Designing a minibinder against a MarR-type helix-turn-helix protein

An arginine stands out from one of the target's helices, and the starting binder surrounds it with glutamates. The rest of the site offers further basic side chains, histidines, an exposed tyrosine and a small valine and threonine patch. The target is an HTH marR-type domain-containing protein from Bacillales, and the sequence used here may be just one domain of it.

Target sequence: MKNLVFHEMHQKARLSNKEVNEALKDFGLYSAQWSILFCLKRFGIMTQTEIWQYLNVEAPTVTRTLVKLEQRNFIIRKEGKDKRERIVELTEEAMYLIPKIEGKIAEVEGRLLQSLSDNEVNELTRLLKKLGKDYE

The binder has 84 residues. Its first helix makes most of the interface, and its second adds contacts around that arginine.

Starting binder: GEEWTPEEEREIRRQHIIDQFLLKKDQKEEEIGMSLEDIAEAVKKIAENDTPENRAELIRAIAELIEVLFELLILIIRFLRALQ

Here is the predicted structure of the unmutated complex.
């Protein structure tokens, strides 16, 4: 059987990003900025290296995005234990804002998922986690 | 898995290359947008108060845009080579 699963994944990723970006306009944010804020909310303090490795985004892109988040007082960058690496931490302003953004994004994601049952969403999530697990 | 014809394999590979390019192009598009906002703000600051510090801010913002555009150019070149 022929399959187009990777094409569908890419198509839906672009659709999702487009809809999330539209919601992020209400907060004056771009998708790249939100990805970093979400990452920091989930994992706490991270080095810049940890951020671009986790997000699978090139280091210069992350550095430029962090500069802009810092200018808006959403993050603080400090010298870490390894003086060659700076650590990144959310501000109180960002911590207050993130739940509001999550709420708006949940509304968008709900619309994108409305044709699937809860069981179908769970199964899709399970299958995506299974994909590529033994590749490396 | 079912075997693909050579023509179908070529088309799937081509579509995958396009998909990857479009995802990365979207990221560069966001970065360009952010850089243009910085430039607009720097120009407004100069119009309000023309200082060496405000001019330096504009120069930095333009340099950043050039960096992002160069990275986009590299991305496009890689994409075209992958389609060959």
């Amino acid at each position: 059987m022929k399959n187009l699963v990777f094409h569908e994944m890419h198509q839906k990723a672009r659709l999702s990003n487009k809809e999330v970006n539209e919601a992020l306009k209400d907060f004056g944010l771009y998708s790249a900025q939100w990805s970093i804020l979400f990452c920091l909310k989930r994992f706490g303090i991270m080095t810049q290296t940890e951020i671009w490795q986790y997000l699978n985004v090139e280091a210069p892109t992350v550095t430029r995005t962090l500069v802009k988040l810092e200018q808006r007082n959403f993050i603080i960058r400090k010298e870490g234990k390894d003086k060659r690496e700076r650590i990144v931490e959310l501000t109180e302003e960002a911590m207050y804002l993130i739940p509001k953004i999550e709420g708006k994004i949940a509304e968008v994601e709900g619309r994108l998922l409305q044709s699937l049952s809860d069981n179908e969403v769970n199964e899709l999530t399970r299958l995506l986690k299974k994909l590529g697990k033994d590749y490396e | 898995g079912e075997e693909w014809t050579p023509e179908e394999e070529r088309e799937i590979r081509r579509q995958h290359i396009i998909d990857q390019f479009l995802l990365k192009k979207d990221q560069k598009e966001e970065e360009i947008g952010m850089s243009l906002e910085d430039i607009a703000e720097a120009v407004k600051k100069i119009a309000e108060n023309d200082t060496p510090e405000n001019r330096a801010e504009l120069i930095r913002a333009i340099a950043e845009l050039i960096e992002v555009l160069f990275e986009l150019l590299i991305l496009i070149i890689r994409f075209l080579r992958a389609l060959q």

All the structures and effects described here are predictions from a model, and none has been checked at the bench. Each candidate is made from the best design so far, the parent sequence, and is compared with it. Target residues are always labelled as such, and all others belong to the binder.

1. Glu2→Gln changes a loop residue that grazes target Lys2, and Lys25→Arg changes a positive side chain lying close to target Arg14. Predicted binding is weaker, so the starting design stays. Gln2 settles against target Lys2, but Arg25 still puts a positive charge beside target Arg14, presumably leaving that repulsion unrelieved. The contacts do not show which change causes the loss.

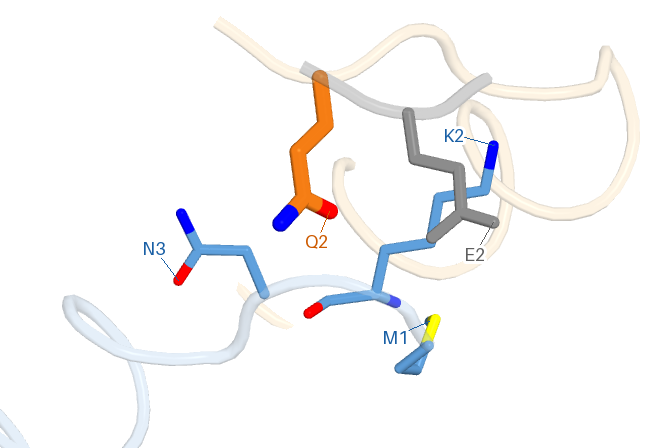
Glu2→Gln beside target Met1, Lys2 and Asn3, with the old side chain in gray, the new one in orange and the target's residues in blue. Only one of the repeated predictions is pictured each time, with dashes for its possible hydrogen bonds; the text counts only contacts that most of the models share.

2. This candidate combines Trp4→Phe, Gln20→Ser and Gly33→Asn. Trp4 rests on target Lys2, Gln20 hydrogen-bonds to target His10, and Gly33 just reaches target Tyr30. The set is predicted to be tolerated, without benefit, and is not kept. Phe4 retains its partner and Asn33 lies against target Tyr30, while Ser20 loses its contact and Leu23 comes away from target His10 and Arg14. Gains and losses may cancel.

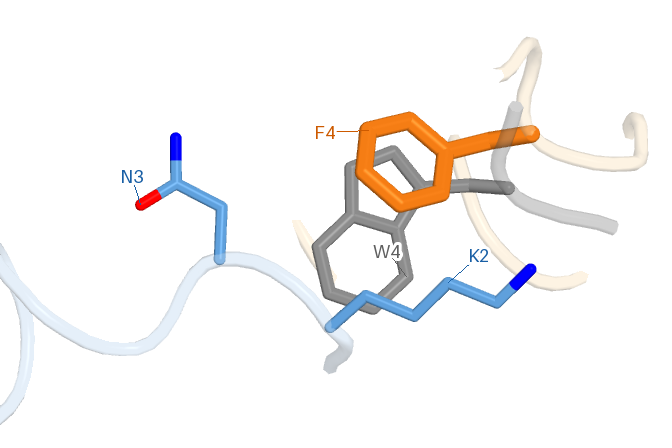
Trp4→Phe with target Lys2 and Asn3.

3. Gly1→Ser alters the free amino terminus, and Gln20→Val replaces the hydrogen-bonding partner of target His10. The pair is expected to help, and this becomes the parent sequence. Ser1 only brushes target Lys2, as Val20 does target His10. Such light contacts do not explain the gain, though the Gln20 hydrogen bond appears dispensable.

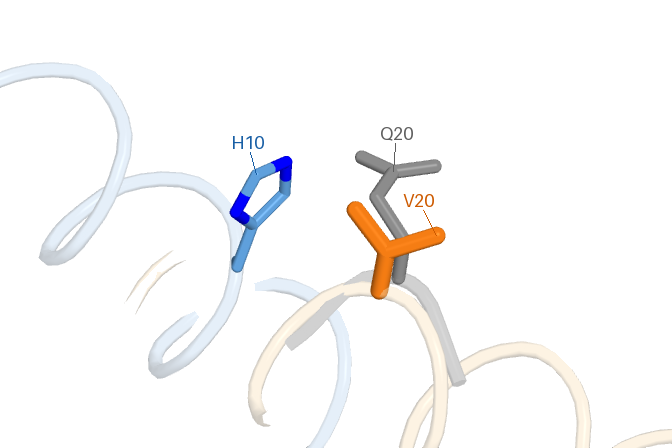
Gln20→Val next to target His10.

4. Ser35→Asp, Glu37→Asp and Gln84→Asn come together. Of the old residues only Glu37 engages the target, lying against target Tyr30 and hydrogen-bonding to it. The candidate is inferior by the score and is dropped. Asp35 forms a salt bridge with target Lys68. Asp37 keeps its hydrogen bond without the packing, and the Gly33 backbone bonds to the same tyrosine. Lys28, however, loses its hydrogen bond to target Thr61, which may contribute to the decline.

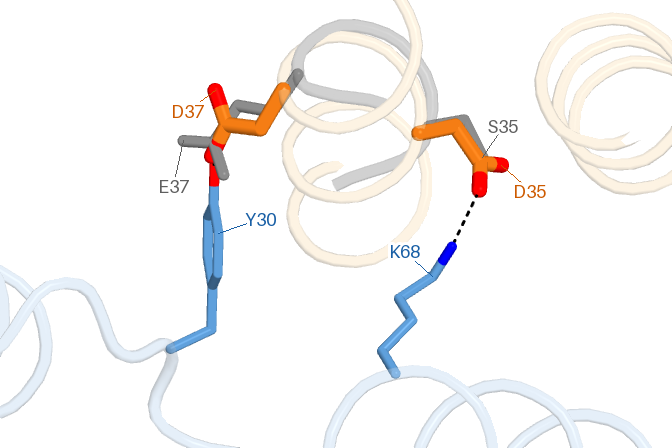
Glu37→Asp and Ser35→Asp with target Tyr30 and Lys68.

5. Ser35→Asp is now joined by Leu73→Lys and Arg81→Glu, all at positions with no lasting hold on the target. These changes are expected to hurt, and the parent sequence stands. Asp35 again pairs with target Lys68, while Lys73 and Glu81 stay off the interface. The cost might lie in the stability of the binder's second helix, but the contacts cannot tell us.

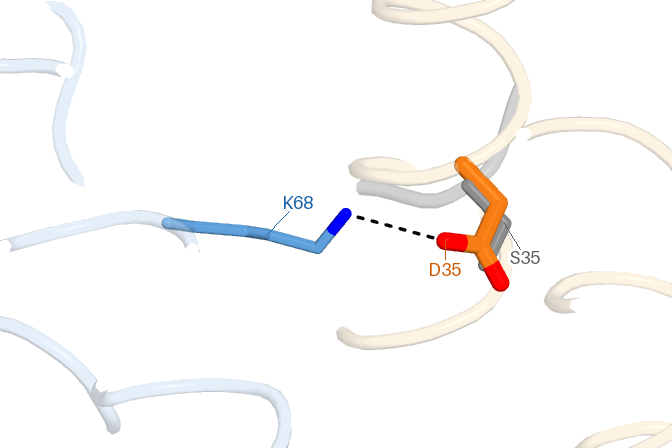
Ser35→Asp alongside target Lys68.

6. Glu3→Pro, at a loop position that skims target Lys2, accompanies Ser35→Asp at the unengaged serine. Predicted binding is essentially unchanged, and neither is adopted here. Pro3 makes the same faint contact, Trp4 picks up target Met1, and Asp35 bridges to target Lys68. An exposed salt bridge may be worth little, since both charges must give up some water to form it.

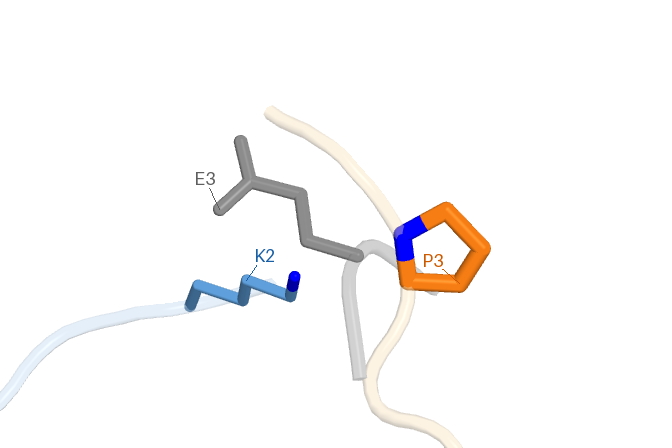
Glu3→Pro near target Lys2.

7. The changes are Gln27→Leu, Ser35→Asp and Ile66→Lys. Gln27 lightly touches target Val57, and the other two have no stable target partner. The combination is predicted to be advantageous, and all three enter the parent sequence. Leu27 nestles against target Val57 and Thr61, Asp35 pairs with target Lys68, and Lys66 remains outside the interface. Leucine covering the methyl groups of valine and threonine is a plausible source of the gain, although it is not tested alone.

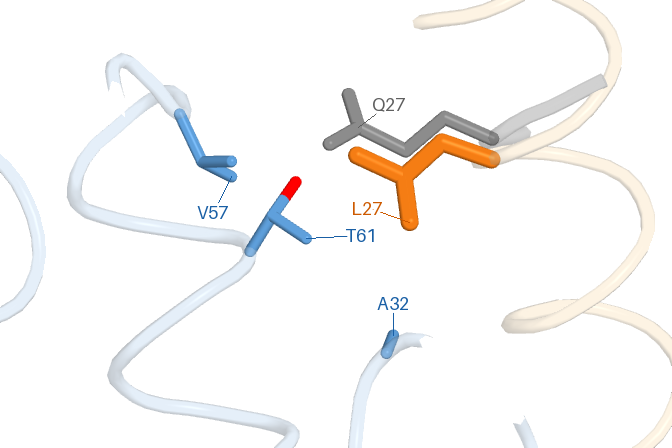
Gln27→Leu among target Ala32, Val57 and Thr61.

8. Lys25→Asp reverses the charge near target Arg14, and Glu71→Trp replaces a salt-bridge partner of target Arg64. Predicted binding is far weaker, and the candidate is discarded. The binder can no longer be placed reliably, so there are no new contacts to read. A bulky indole in the acidic cluster around target Arg64 is the likelier culprit on chemical grounds, but Asp25 cannot be cleared.

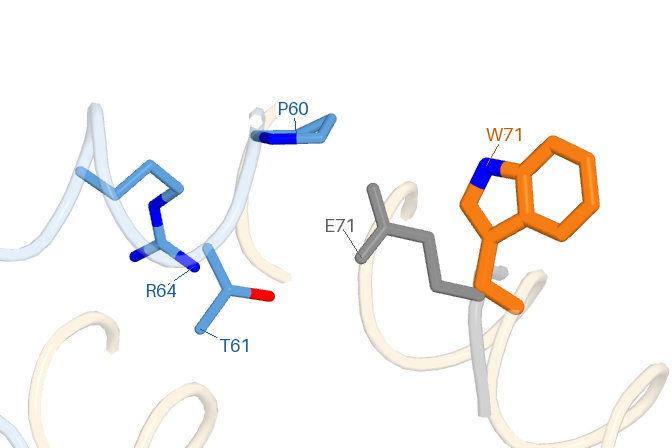
Glu71→Trp with target Pro60, Thr61 and Arg64.

9. Leu22→Glu and Asp26→Glu both concern target Arg14, which lies against Leu22 and forms a salt bridge with Asp26. The pair is predicted to be severely damaging and is not retained. No trustworthy bound arrangement emerges. Extra negative charge near an arginine is evidently not enough: this one may need a nonpolar surface along its stem and a carboxylate at aspartate's shorter reach.

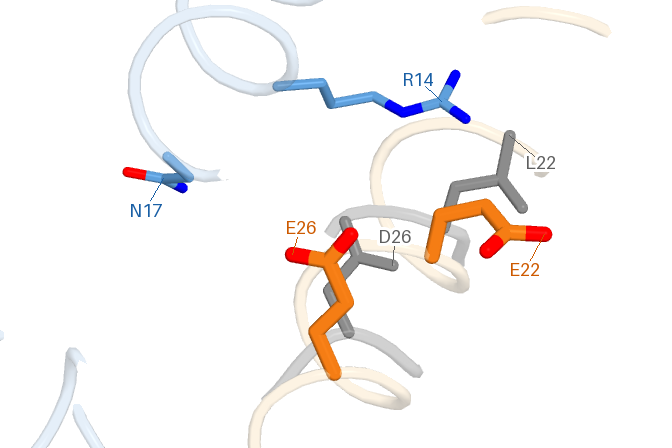
Leu22→Glu and Asp26→Glu beside target Arg14 and Asn17.

10. Glu31→Ser, Glu37→Asn and Glu67→Phe each remove an acid. Glu31 touches and hydrogen-bonds to target Thr61, Glu31 and Glu67 both pair with target Arg64, and Glu37 holds target Tyr30. By the score this is far inferior to the parent sequence, which stays. The modelled complex is too uncertain to interpret, but losing so much negative charge opposite a basic surface is a reasonable explanation.

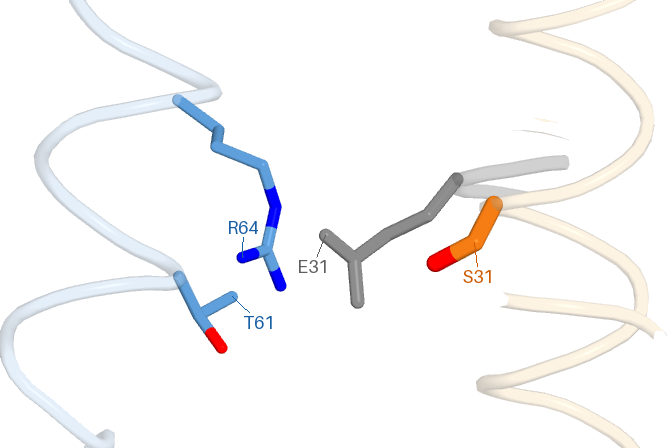
Glu31→Ser with target Thr61 and Arg64.

11. Trp4→Asn, Gln15→Tyr and Leu27→His replace residues that lean, respectively, on target Lys2, target His7 and the patch of target Val57 and Thr61. They are expected to hurt badly, and none is kept. Tyr15 lies against target Leu4 and His7, but Asn4 only grazes target Met1 and Asn3. His27 leaves its patch, and Lys28 loses its hydrogen bond to target Thr61. The lost packing probably outweighs anything the tyrosine adds.

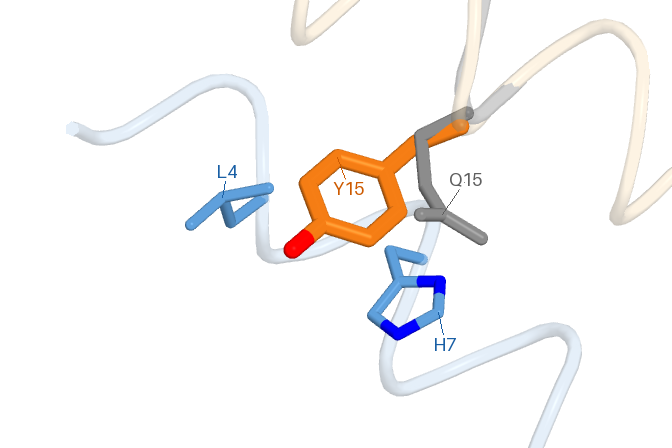
Gln15→Tyr next to target Leu4 and His7.

12. This candidate carries Ile18→Thr, Lys25→Ala and Glu37→Asp. Ile18 has no regular target contact, Lys25 sits near target Arg14, and Glu37 rests on and hydrogen-bonds to target Tyr30. Predicted binding is stronger, and all three pass into the parent sequence. Thr18 and Ala25 stay clear of the target, while Asp37 and the Gly33 backbone hydrogen-bond to target Tyr30. Hydrogen bonds also appear from Gln15 to target His7 and from Glu30 to the backbone of target Ser31. Relief of the repulsion at position 25 is an attractive explanation, especially as Asp37 was also in the unsuccessful candidate 4, but the contributions are not separated.

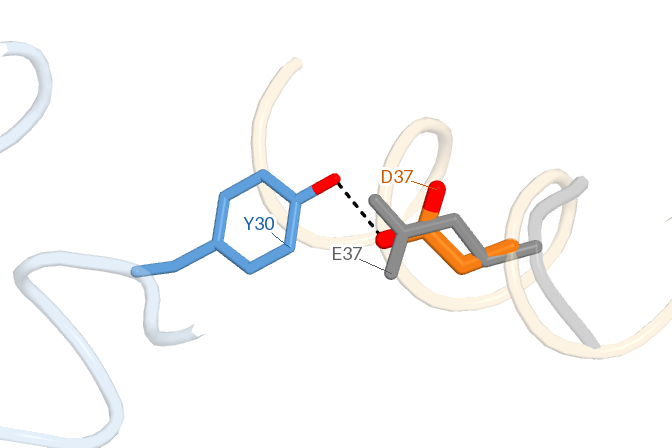
Glu37→Asp beside target Tyr30.

13. Ser1→Glu and Glu3→Gln alter residues in glancing contact with the target's amino terminus, and Arg60→Asn removes a positive charge near target Lys68. The set is predicted to be damaging and is left behind. Glu1 and Asn60 make no persistent contact, and Gln3 just reaches target Lys2. These small differences hardly account for the result, but removing a like charge clearly does not guarantee a gain.

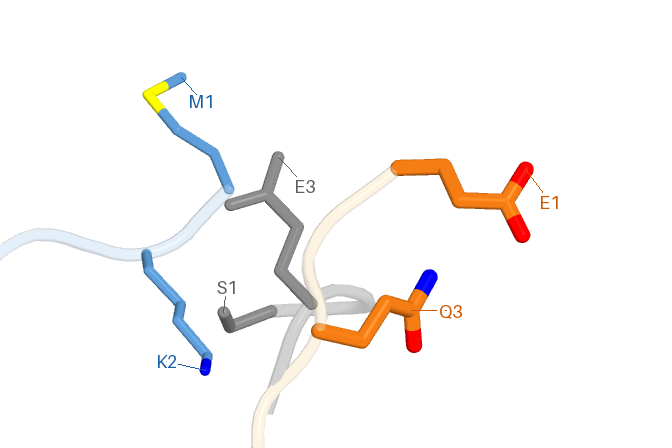
Glu3→Gln and Ser1→Glu with target Met1 and Lys2.

14. Leu22→Trp and Leu23→Tyr enlarge the leucines lying against target Arg14, of which Leu23 also meets target His10. Predicted binding weakens, so the leucines remain. Trp22 still covers the arginine, but Tyr23 gives up the old packing and hydrogen-bonds to the backbone of target Asn56. Glu30 gains a bond to target Asn17, while Leu27 slips off target Thr61. The rings may be too large for the helix to sit as before.

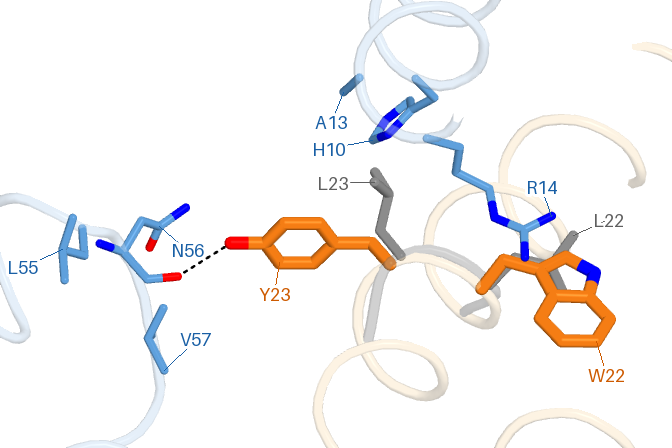
Leu23→Tyr and Leu22→Trp among target His10, Ala13, Arg14, Leu55, Asn56 and Val57.

15. Ser1→Asn changes the residue brushing target Lys2, and Leu23→Ile reshapes the side chain against target His10 and Arg14. Both are predicted to be tolerated, with no advantage, and the parent sequence is unchanged. Asn1 disengages, Ile23 keeps the leucine's partners, and Glu30 adds a hydrogen bond to target Asn17. Position 23 seems content with an aliphatic group of this size, whichever way it branches.

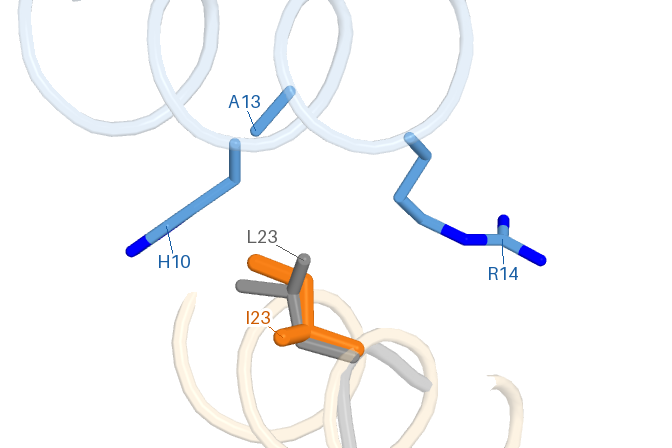
Leu23→Ile with target His10, Ala13 and Arg14.

16. Here the changes are Glu3→Pro, Leu27→Gln and Leu73→Lys. Glu3 skims target Met1 and Lys2, Leu27 covers target Val57 and Thr61, and Leu73 is outside the interface. The candidate is much inferior by the score and is set aside. Pro3 grazes target Lys2, Gln27 scarcely reaches target Val57, and Lys73 finds no partner. The hydrogen bonds from Gln15 to target His7 and from Glu30 to the backbone of target Ser31 disappear. This fits a need for leucine at 27, although Lys73 has now appeared in two losing candidates and may share the blame.

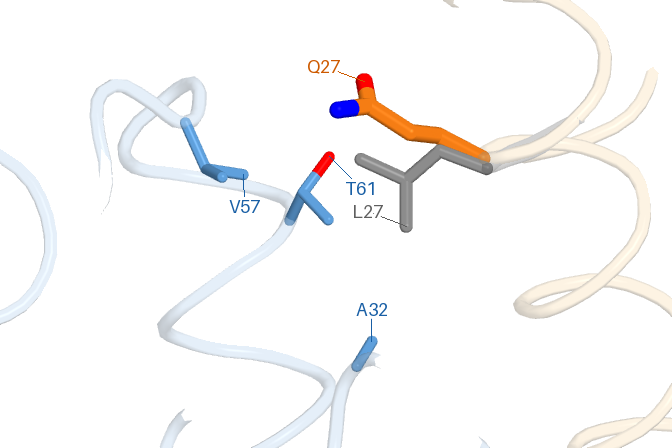
Leu27→Gln among target Ala32, Val57 and Thr61.

17. Glu9→Gly, Lys28→Arg and Glu71→Asn are tried together. Glu9 has no target partner, Lys28 hydrogen-bonds to target Thr61 despite lying near target Arg64, and Glu71 pairs with that arginine. They are expected to hurt greatly and go no further. None of the new residues holds the target. Glu30 also loses a hydrogen bond to target Ser31, Glu31 its packing on target Thr61, and Glu64 its packing on target Arg64. The central polar network appears to loosen, and glycine may destabilize the helix as well.

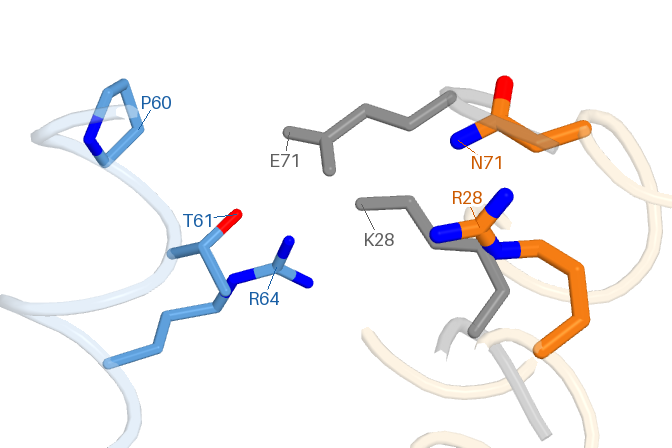
Lys28→Arg and Glu71→Asn with target Pro60, Thr61 and Arg64.

18. His16→Tyr, Asp37→Gly and Arg60→Glu replace a light contact with target His10, a hydrogen bond to target Tyr30 and a positive charge near target Lys68. Predicted binding is much weaker, and the parent sequence holds. Tyr16 lies more fully against target His10, but Gly37 lets go of the tyrosine and Glu60 forms no salt bridge with the target. Glu30 also loses its bond to the backbone of target Ser31. Trading a hydrogen-bonding side chain for a flexible glycine within a helix is a likely cost, and Arg60 may have a role that its contacts do not reveal.

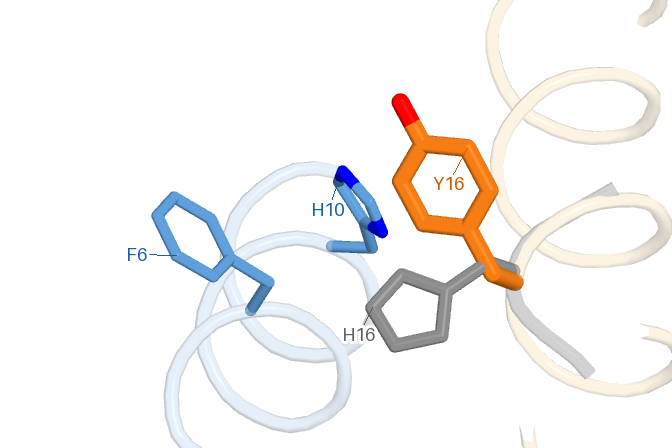
His16→Tyr beside target Phe6 and His10.

19. Asp19→Tyr, Leu27→Met and Glu31→Gly all fall on the first helix. Asp19 hydrogen-bonds to target His7 and touches target His10, Leu27 covers target Val57 and Thr61, and Glu31 links target Thr61 and Arg64. The combination is predicted to be highly damaging and is rejected. The binder has no dependable placement, perhaps because several anchors are disturbed at once. Candidate 10 also lost Glu31 and ended the same way, which is suggestive but does not isolate it.

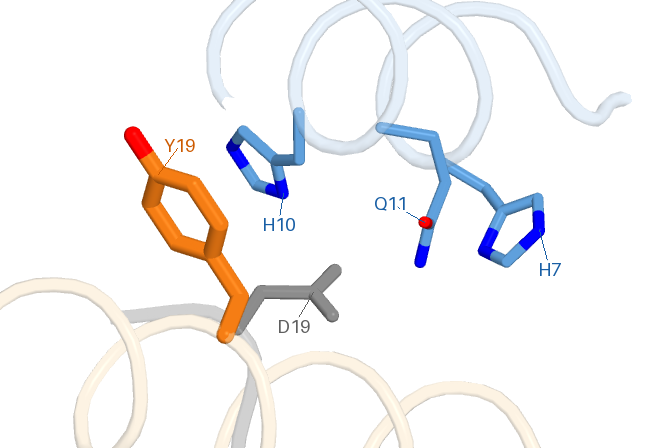
Asp19→Tyr with target His7, His10 and Gln11.

The best design overall is candidate 12. It carries Gly1→Ser, Ile18→Thr, Gln20→Val, Lys25→Ala, Gln27→Leu, Ser35→Asp, Glu37→Asp and Ile66→Lys. Its predicted binding is far stronger than that of the starting design, and its interface is modelled with confidence.

Final binder: SEEWTPEEEREIRRQHITDVFLLKADLKEEEIGMDLDDIAEAVKKIAENDTPENRAELIRAIAELKEVLFELLILIIRFLRALQ

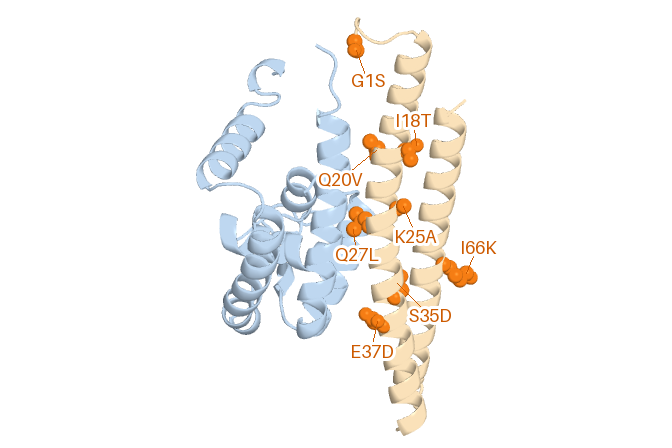
The whole final complex, with the target in pale blue, the binder in pale orange and the side chains that differ from the start as orange spheres.

The predictions favor a binder that presents an acidic face to this target's basic residues. Glu31, Glu64, Glu67 and Glu71 surround target Arg64, with Val68 against its side, while Asp35, Asp38 and Glu64 meet target Lys68. Every candidate that removes an acid from target Arg64 fares far worse, though always with other changes present. Hydrogen bonds appear to set the register: Gln15 and Asp19 to target His7, Lys28 to target Thr61, Glu30 to target Asn21, Ser31 and Ala32, and an aspartate or glutamate at 37 to target Tyr30.

Between these polar anchors the models prefer medium-sized nonpolar side chains: leucine at 27 on target Val57 and Thr61, and leucine at 22 with leucine or isoleucine at 23 along target Arg14. Met34, which is never varied, lies against target Tyr30, Gln33 and Lys68. Near target Arg14, the favored arrangement has aspartate at 26 and a small neutral residue at 25. Judging from changes made in groups, the things to avoid are polar residues at 27, aromatic rings at 22 and 23, glutamates at 22 and 26, new glycines in the first helix, lysine at 73, and any thinning of the acidic cluster around target Arg64.